How does a small helical protein hold a surface that is part greasy and part charged? The target, a mammalian cystatin domain-containing protein, presents aromatic and aliphatic side chains among acidic and basic ones. A binder has to cover the former without stranding the latter away from water.

Target sequence: IESYFLATVEYALHIFNVKSKDTNAYRLVSILDSQREKGEERIETLMAFSMELKLRRTRCGKFDEDIDNCPFEENPELNNTFICFFTISIDPWRTMFQLLNKTCLEGT

Starting binder sequence: QKEKEKLKKELEKKFKEFLYHLENFEEQYKKIIEEVEDVDEEKAEKYVAGLADRAAKAFKDMGEEEFKRQLKKIDQ

Co-folded model of the target and the binder:
């Protein structure tokens, strides 16, 4: 059941990196907050999570296979960060995610 | 007895549909990438396959568990 939340976080990262204008991938630094917005983590109901994620630029391209092991960018001119809020719904029987809301702020 | 078998057939049909969706799970990831111009298709395919694997396993595990649970409920 906790697996749906982690999978939802990974889906959110996919959206961020695909939509980003940056050539480099961002990786999760930390989950600052999360909340189940509706439903339980049960397959017979739709679920929704909201989450506040801190993301940081890495040295790898945004379509590289193993971003999770990629070093963060250390050059202070390039080490961009973002704090993003996502709300994502999950339909377990149809095995689908749907982005409901995304708001990102560039951090320091 | 006949009602139980009807319910089981409906559940099995629903689970077959779930497995069908699961087989196509990574397509939702690919659709997002299709909006990006000048993408290396081979690299994007490898990226999507690697990214989707953990999430697909989560859906599969949960779906199989729920199928078993509902099947037991029908037999009671």
């Amino acid at each position: 059941i906790e697996s749906y939340f982690l999978a939802t976080v990974e889906y959110a990262l996919h959206i961020f990196n695909v939509k980003s204008k940056d050539t480099n991938a961002y990786r999760l630094v930390s989950i600052l907050d999360s909340q189940r917005e509706k439903g339980e983590e049960r397959i017979e109901t739709l679920m929704a999570f909201s989450m506040e994620l801190k993301l940081r630029r890495t040295r790898c391209g945004k379509f590289d296979e193993d971003i999770d092991n990629c070093p963060f960018e250390e050059n202070p001119e390039l080490n961009n960060t973002f704090i993003c809020f996502f709300t994502i719904s999950i339909d377990p029987w149809r095995t689908m995610f749907q982005l409901l809301n995304k708001t990102c702020l560039e951090g320091t | 007895q006949k009602e139980k078998e009807k319910l089981k057939k409906e559940l099995e049909k629903k689970f077959k549909e779930f497995l069908y969706h699961l087989e196509n799970f990574e397509e939702q990831y690919k659709k997002i990438i299709e909006e990006v111009e000048d993408v290396d298709e081979e690299k994007a395919e490898k990226y999507v396959a690697g990214l989707a694997d953990r999430a697909a396993k989560a859906f599969k595990d949960m779906g199989e568990e729920e199928f078993k649970r509902q099947l037991k409920k029908i037999d009671q």

All structures and outcomes here are model predictions, untested by experiment. Each trial is compared with the reference, the best design so far, and all mutations are in the binder.

## Trial 1: Two basic residues

What follows from Lys46→Gln and Arg69→Lys? The variant scores below the reference and is dropped. Gln46 still touches target Glu65, while position 69 has no steady contact either way. Removing a positive charge beside an acid may be the cost.

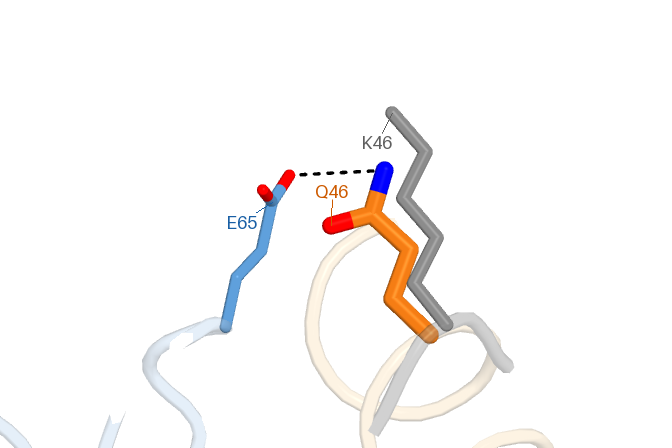
Lys46→Gln beside target Glu65, with the old side chain gray, the new one orange and target residues blue. In every panel, a dashed line is a polar contact in that particular model; a bond that most other predictions lack is treated as absent in the text.

## Trial 2: Smaller side chains

Can Phe25→Ser and Lys43→Gly be accommodated? The pair scores far below the reference, with no reliable binding arrangement. Phe25 lies against target Thr95 and Phe97, and Lys43 covers target Phe63 and pairs with Asp64. Serine and glycine are probably too small for these jobs.

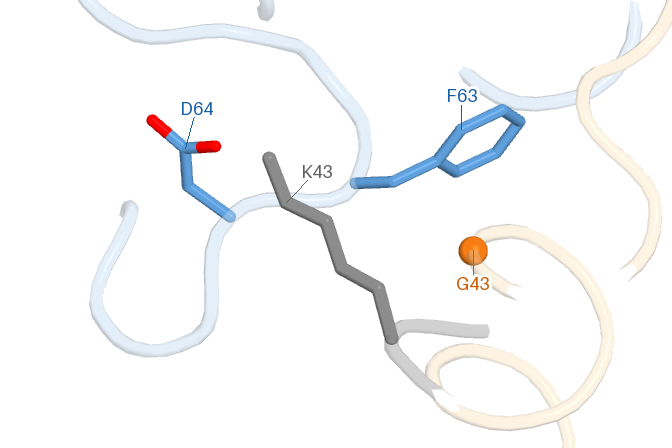
Lys43→Gly near target Phe63 and Asp64.

## Trial 3: Similar chemistry

What about Lys43→Arg with Leu51→Met? This scores level with the reference, which stays. Arginine keeps the salt bridge to target Asp64, and methionine takes over leucine's contact with target His14. Preserving charge and greasiness apparently preserves both roles.

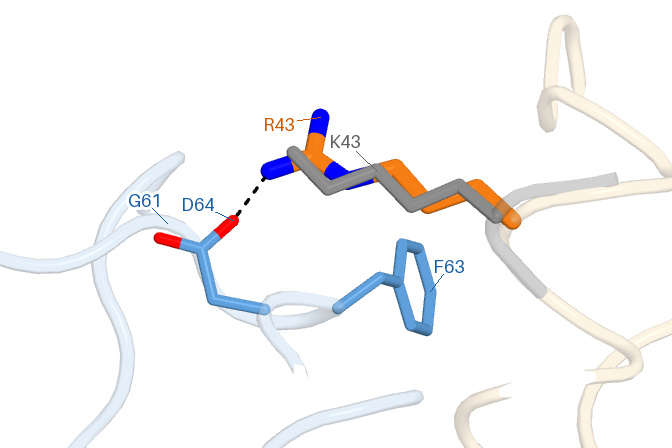
Lys43→Arg near target Gly61, Phe63 and Asp64.

## Trial 4: One ring in, one out

How do Glu35→Tyr and Tyr47→Leu fare? They score far below the reference, and the model cannot place the binder with confidence. Glu35 forms a salt bridge with target Lys19, which tyrosine cannot. Leucine likewise cannot supply Tyr47's hydrogen bond to target His14. Either loss could matter.

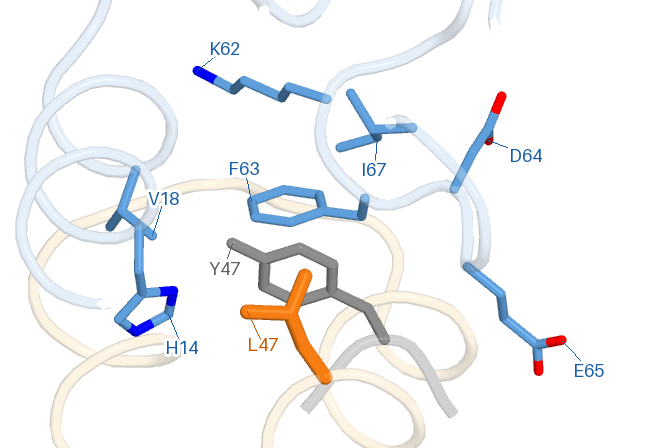
Tyr47→Leu laid onto the reference pose, near target His14 and Phe63.

## Trial 5: Relocating an acid

Where do Tyr47→Glu and Glu66→Met take us? The design scores above the reference and replaces it. Glu47 gives up tyrosine's hold on target His14 and only grazes the Phe63 loop. Glu66 touched target Ile43, whereas Met66 settles against Thr45, Pro92 and Trp93. Flexible, nonpolar methionine suits that patch and plausibly supplies the gain, though the mutations arrive together.

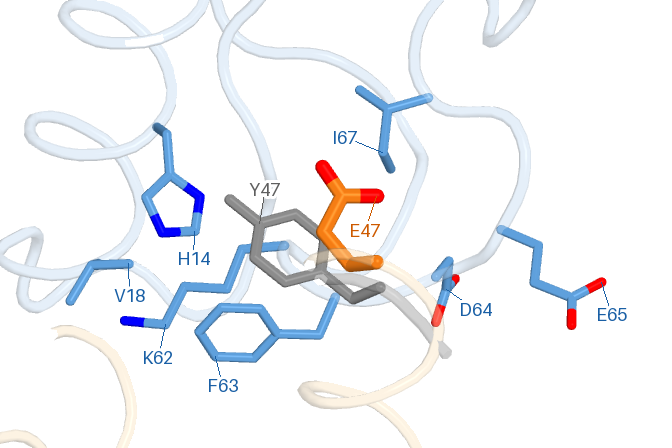
Tyr47→Glu near target His14, Phe63, Asp64 and Ile67.

## Trial 6: A reversal and a trim

What happens with Glu10→Arg and Met62→Ala? The result scores about even with the reference and is not kept. Binder position 10 loses its salt bridge to target Arg42, and Ala62 retains target Tyr4 but releases Met47 and Pro92. Binder Gln28 regains hydrogen bonds to the target backbone, perhaps compensating.

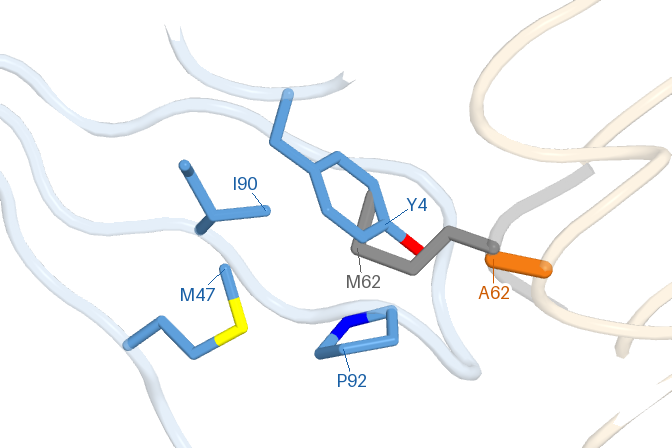
Met62→Ala near target Tyr4, Met47 and Pro92.

## Trial 7: Small additions

How does the interface take Phe18→Tyr and Ala55→Val? The variant scores far below the reference, and its placement becomes uncertain. Phe18 rests on target Trp93 and Thr95, where an added hydroxyl may lack a partner. Ala55 only brushes target Ala7 and Phe97, but branched valine could crowd them.

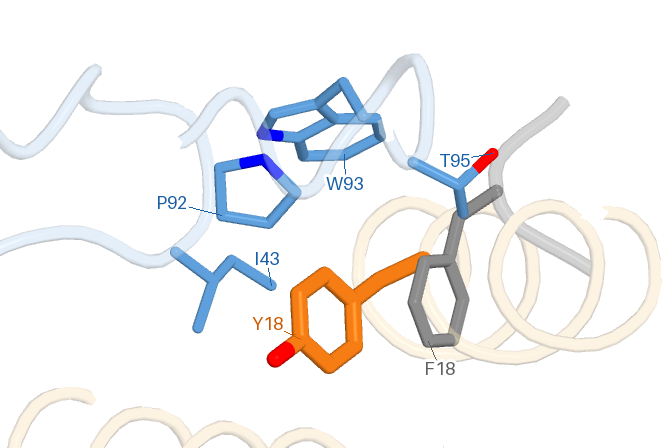
Phe18→Tyr near target Pro92, Trp93 and Thr95.

## Trial 8: Two new charges

What do Leu11→Lys and Met66→Glu do? Together they score far below the reference, leaving no dependable pose. Leu11 and Met66 both touch target Trp93, along with Ile43 and Pro92 respectively. Charged replacements would probably pay heavily for shedding water on that greasy surface.

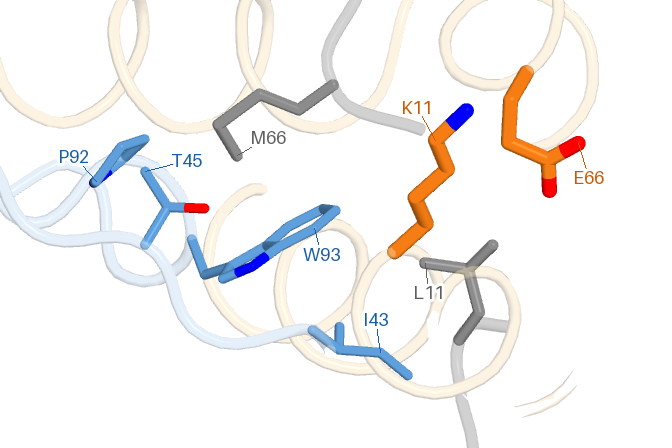
Leu11→Lys and Met66→Glu laid onto the reference pose, near target Ile43, Pro92 and Trp93.

## Trial 9: Shorter and longer

How about Lys46→Ala with Ala55→Met? This combination scores far below the reference. Ala46 forfeits the salt bridge to target Glu65. Met55 reaches target Glu10, Tyr11 and Phe97, but binder His21 loses its backbone hydrogen bond and binder Glu35 its salt bridge. The added bulk may push the partners out of register.

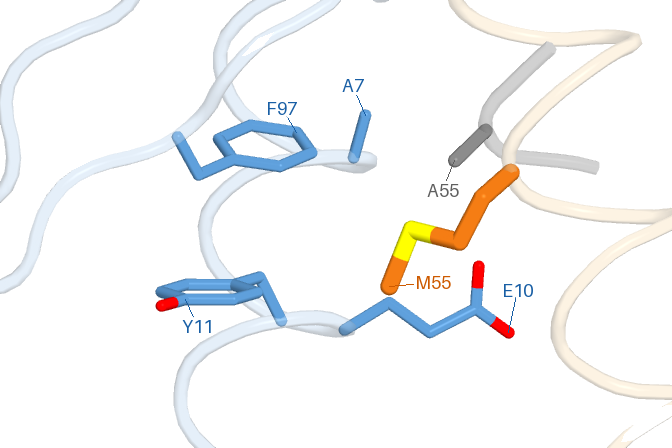
Ala55→Met near target Ala7, Glu10, Tyr11 and Phe97.

## Trial 10: Helix and loop

What comes of Tyr29→Glu and Val36→Pro? The design scores far below the reference, with no convincing complex. Tyr29 leans on target Tyr11, and Val36, in the binder's connecting loop, meets target Val18. Glutamate removes an aromatic face and proline restricts the backbone, so either could be responsible.

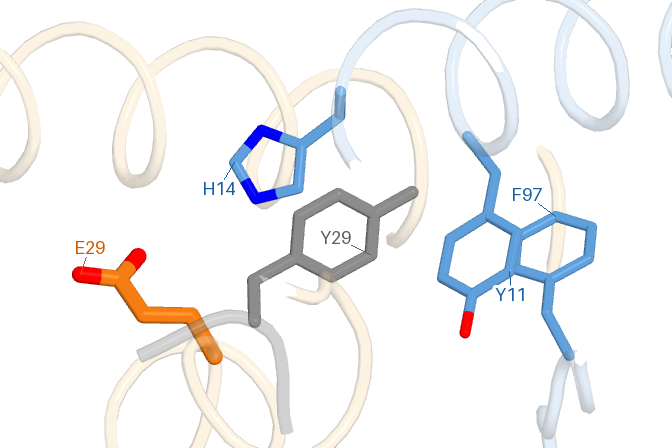
Tyr29→Glu laid onto the reference pose, near target Tyr11, His14 and Phe97.

## Trial 11: A trim and a reversal

What is the effect of Ile33→Val and Glu47→Arg? Scoring above the reference, this variant takes its place. Position 33 shifts from target His14 to Val18. Arg47 lies against target Ile67, which glutamate only skimmed, and binder Gln28 recovers its hydrogen bonds to the target backbone. A positive charge plausibly suits a loop carrying target Asp64, Glu65 and Asp68, although Val33 may contribute too.

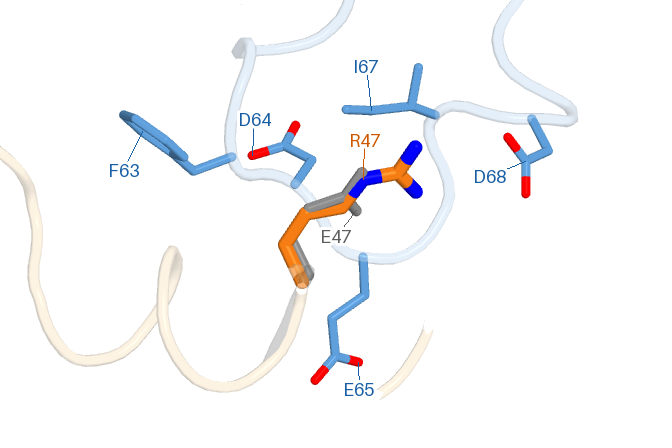
Glu47→Arg near target Asp64, Glu65, Ile67 and Asp68.

## Trial 12: Two hydroxyls

How are Phe18→Tyr and Phe59→Tyr received? They score far below the reference. Tyr59 gains a hydrogen bond to target Thr8, but both rings leave target Thr95, and binder Leu11 loses target Trp93. The new polar bond seems a poor exchange for the original packing.

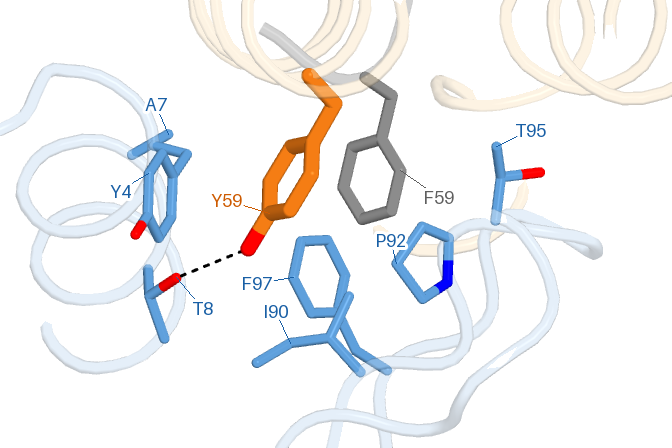
Phe59→Tyr near target Tyr4, Thr8, Thr95 and Phe97.

## Trial 13: Charges on the second helix

Do Lys68→Glu and Arg69→Lys make a difference? The variant scores on a par with the reference, which stands. Position 68 makes no lasting contact. Lys69 lacks arginine's salt bridge to target Glu40 and remains near the like-charged target Lys38, suggesting that this bridge is worth little.

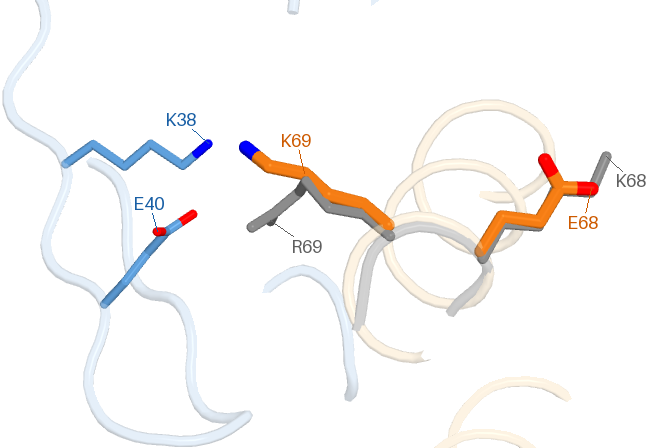
Lys68→Glu and Arg69→Lys near target Lys38 and Glu40.

## Trial 14: Two tryptophans

What results from Phe18→Trp and Glu35→Trp? The pair scores far below the reference. Trp18 keeps target Trp93 and Thr95 and adds a hydrogen bond to the backbone of Pro92. Trp35 touches target Lys19 but cannot form glutamate's salt bridge. That loss, or crowding at position 18, may outweigh the gains.

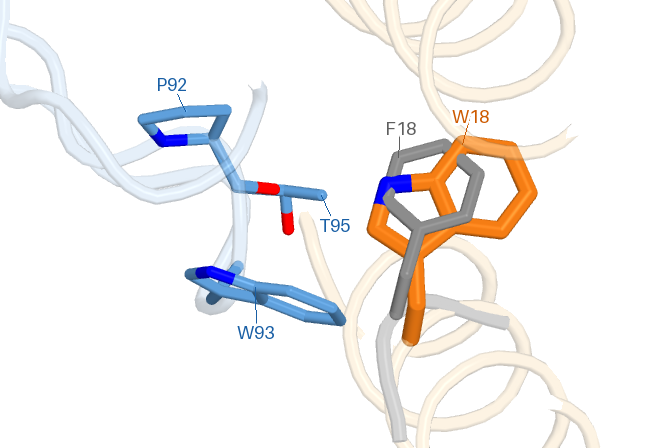
Phe18→Trp near target Pro92, Trp93 and Thr95.

## Trial 15: Valine and histidine

Where do Leu7→Val and Arg47→His land? They score below the reference and are set aside. Position 7 remains marginal beside target Arg42. His47 trades target Ile67 for Phe63 and a hydrogen bond to the Asp64 backbone. Mostly neutral histidine may complement this acidic loop less well than arginine.

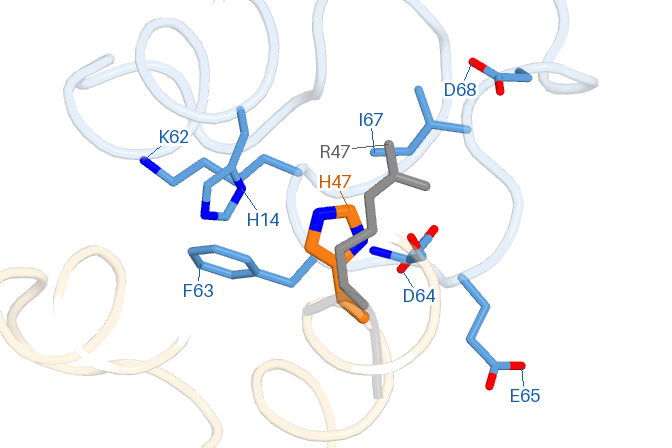
Arg47→His near target Phe63, Asp64, Glu65 and Ile67.

## Trial 16: Acidic replacements

What do Glu34→Asp and Met62→Glu bring? This design scores above the reference and succeeds it. Position 34 has no steady contact before or after. Glu62 keeps target Tyr4 while releasing Met47 and Pro92, and binder Phe59 now reaches Tyr4 too. These contacts do not clearly explain the gain.

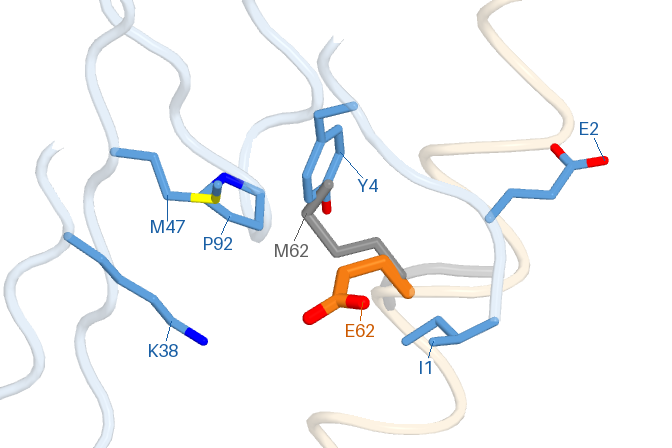
Met62→Glu near target Tyr4, Lys38, Met47 and Pro92.

## What the target asks for

The design from trial 16 is the overall best and scores far above the start, with a confidently predicted interface. It carries Ile33→Val, Glu34→Asp, Tyr47→Arg, Met62→Glu and Glu66→Met.

Final binder sequence: QKEKEKLKKELEKKFKEFLYHLENFEEQYKKIVDEVEDVDEEKAEKRVAGLADRAAKAFKDEGEEMFKRQLKKIDQ

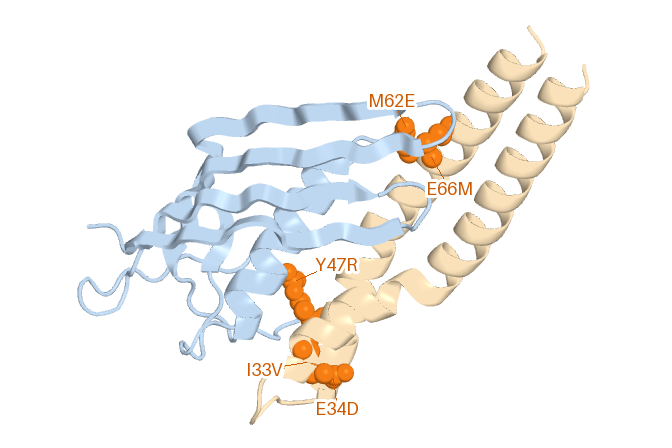
The final complex, with the target pale blue, the binder pale orange and the changed side chains as orange spheres.

Because mutations came in pairs, lessons about single positions remain inferences. The predictions favor a nonpolar core: binder Leu11, Phe18 and Met66 around target Trp93, Phe25 on target Thr95, and Phe59 against target Pro92 and Phe97. Binder Tyr29 and Val36 extend that cover along the target's helix, while His21 and Gln28 hydrogen-bond to the Thr95–Phe97 strand.

At the rim they favor complementary charge: an acid at binder position 35 for target Lys19, and basic side chains at binder positions 43, 46 and 47 for the acidic loop. They argue against adding charge around target Trp93, stripping down the aromatic contacts, enlarging binder Ala55, or swapping binder Phe18 and Phe59 for larger, more polar rings.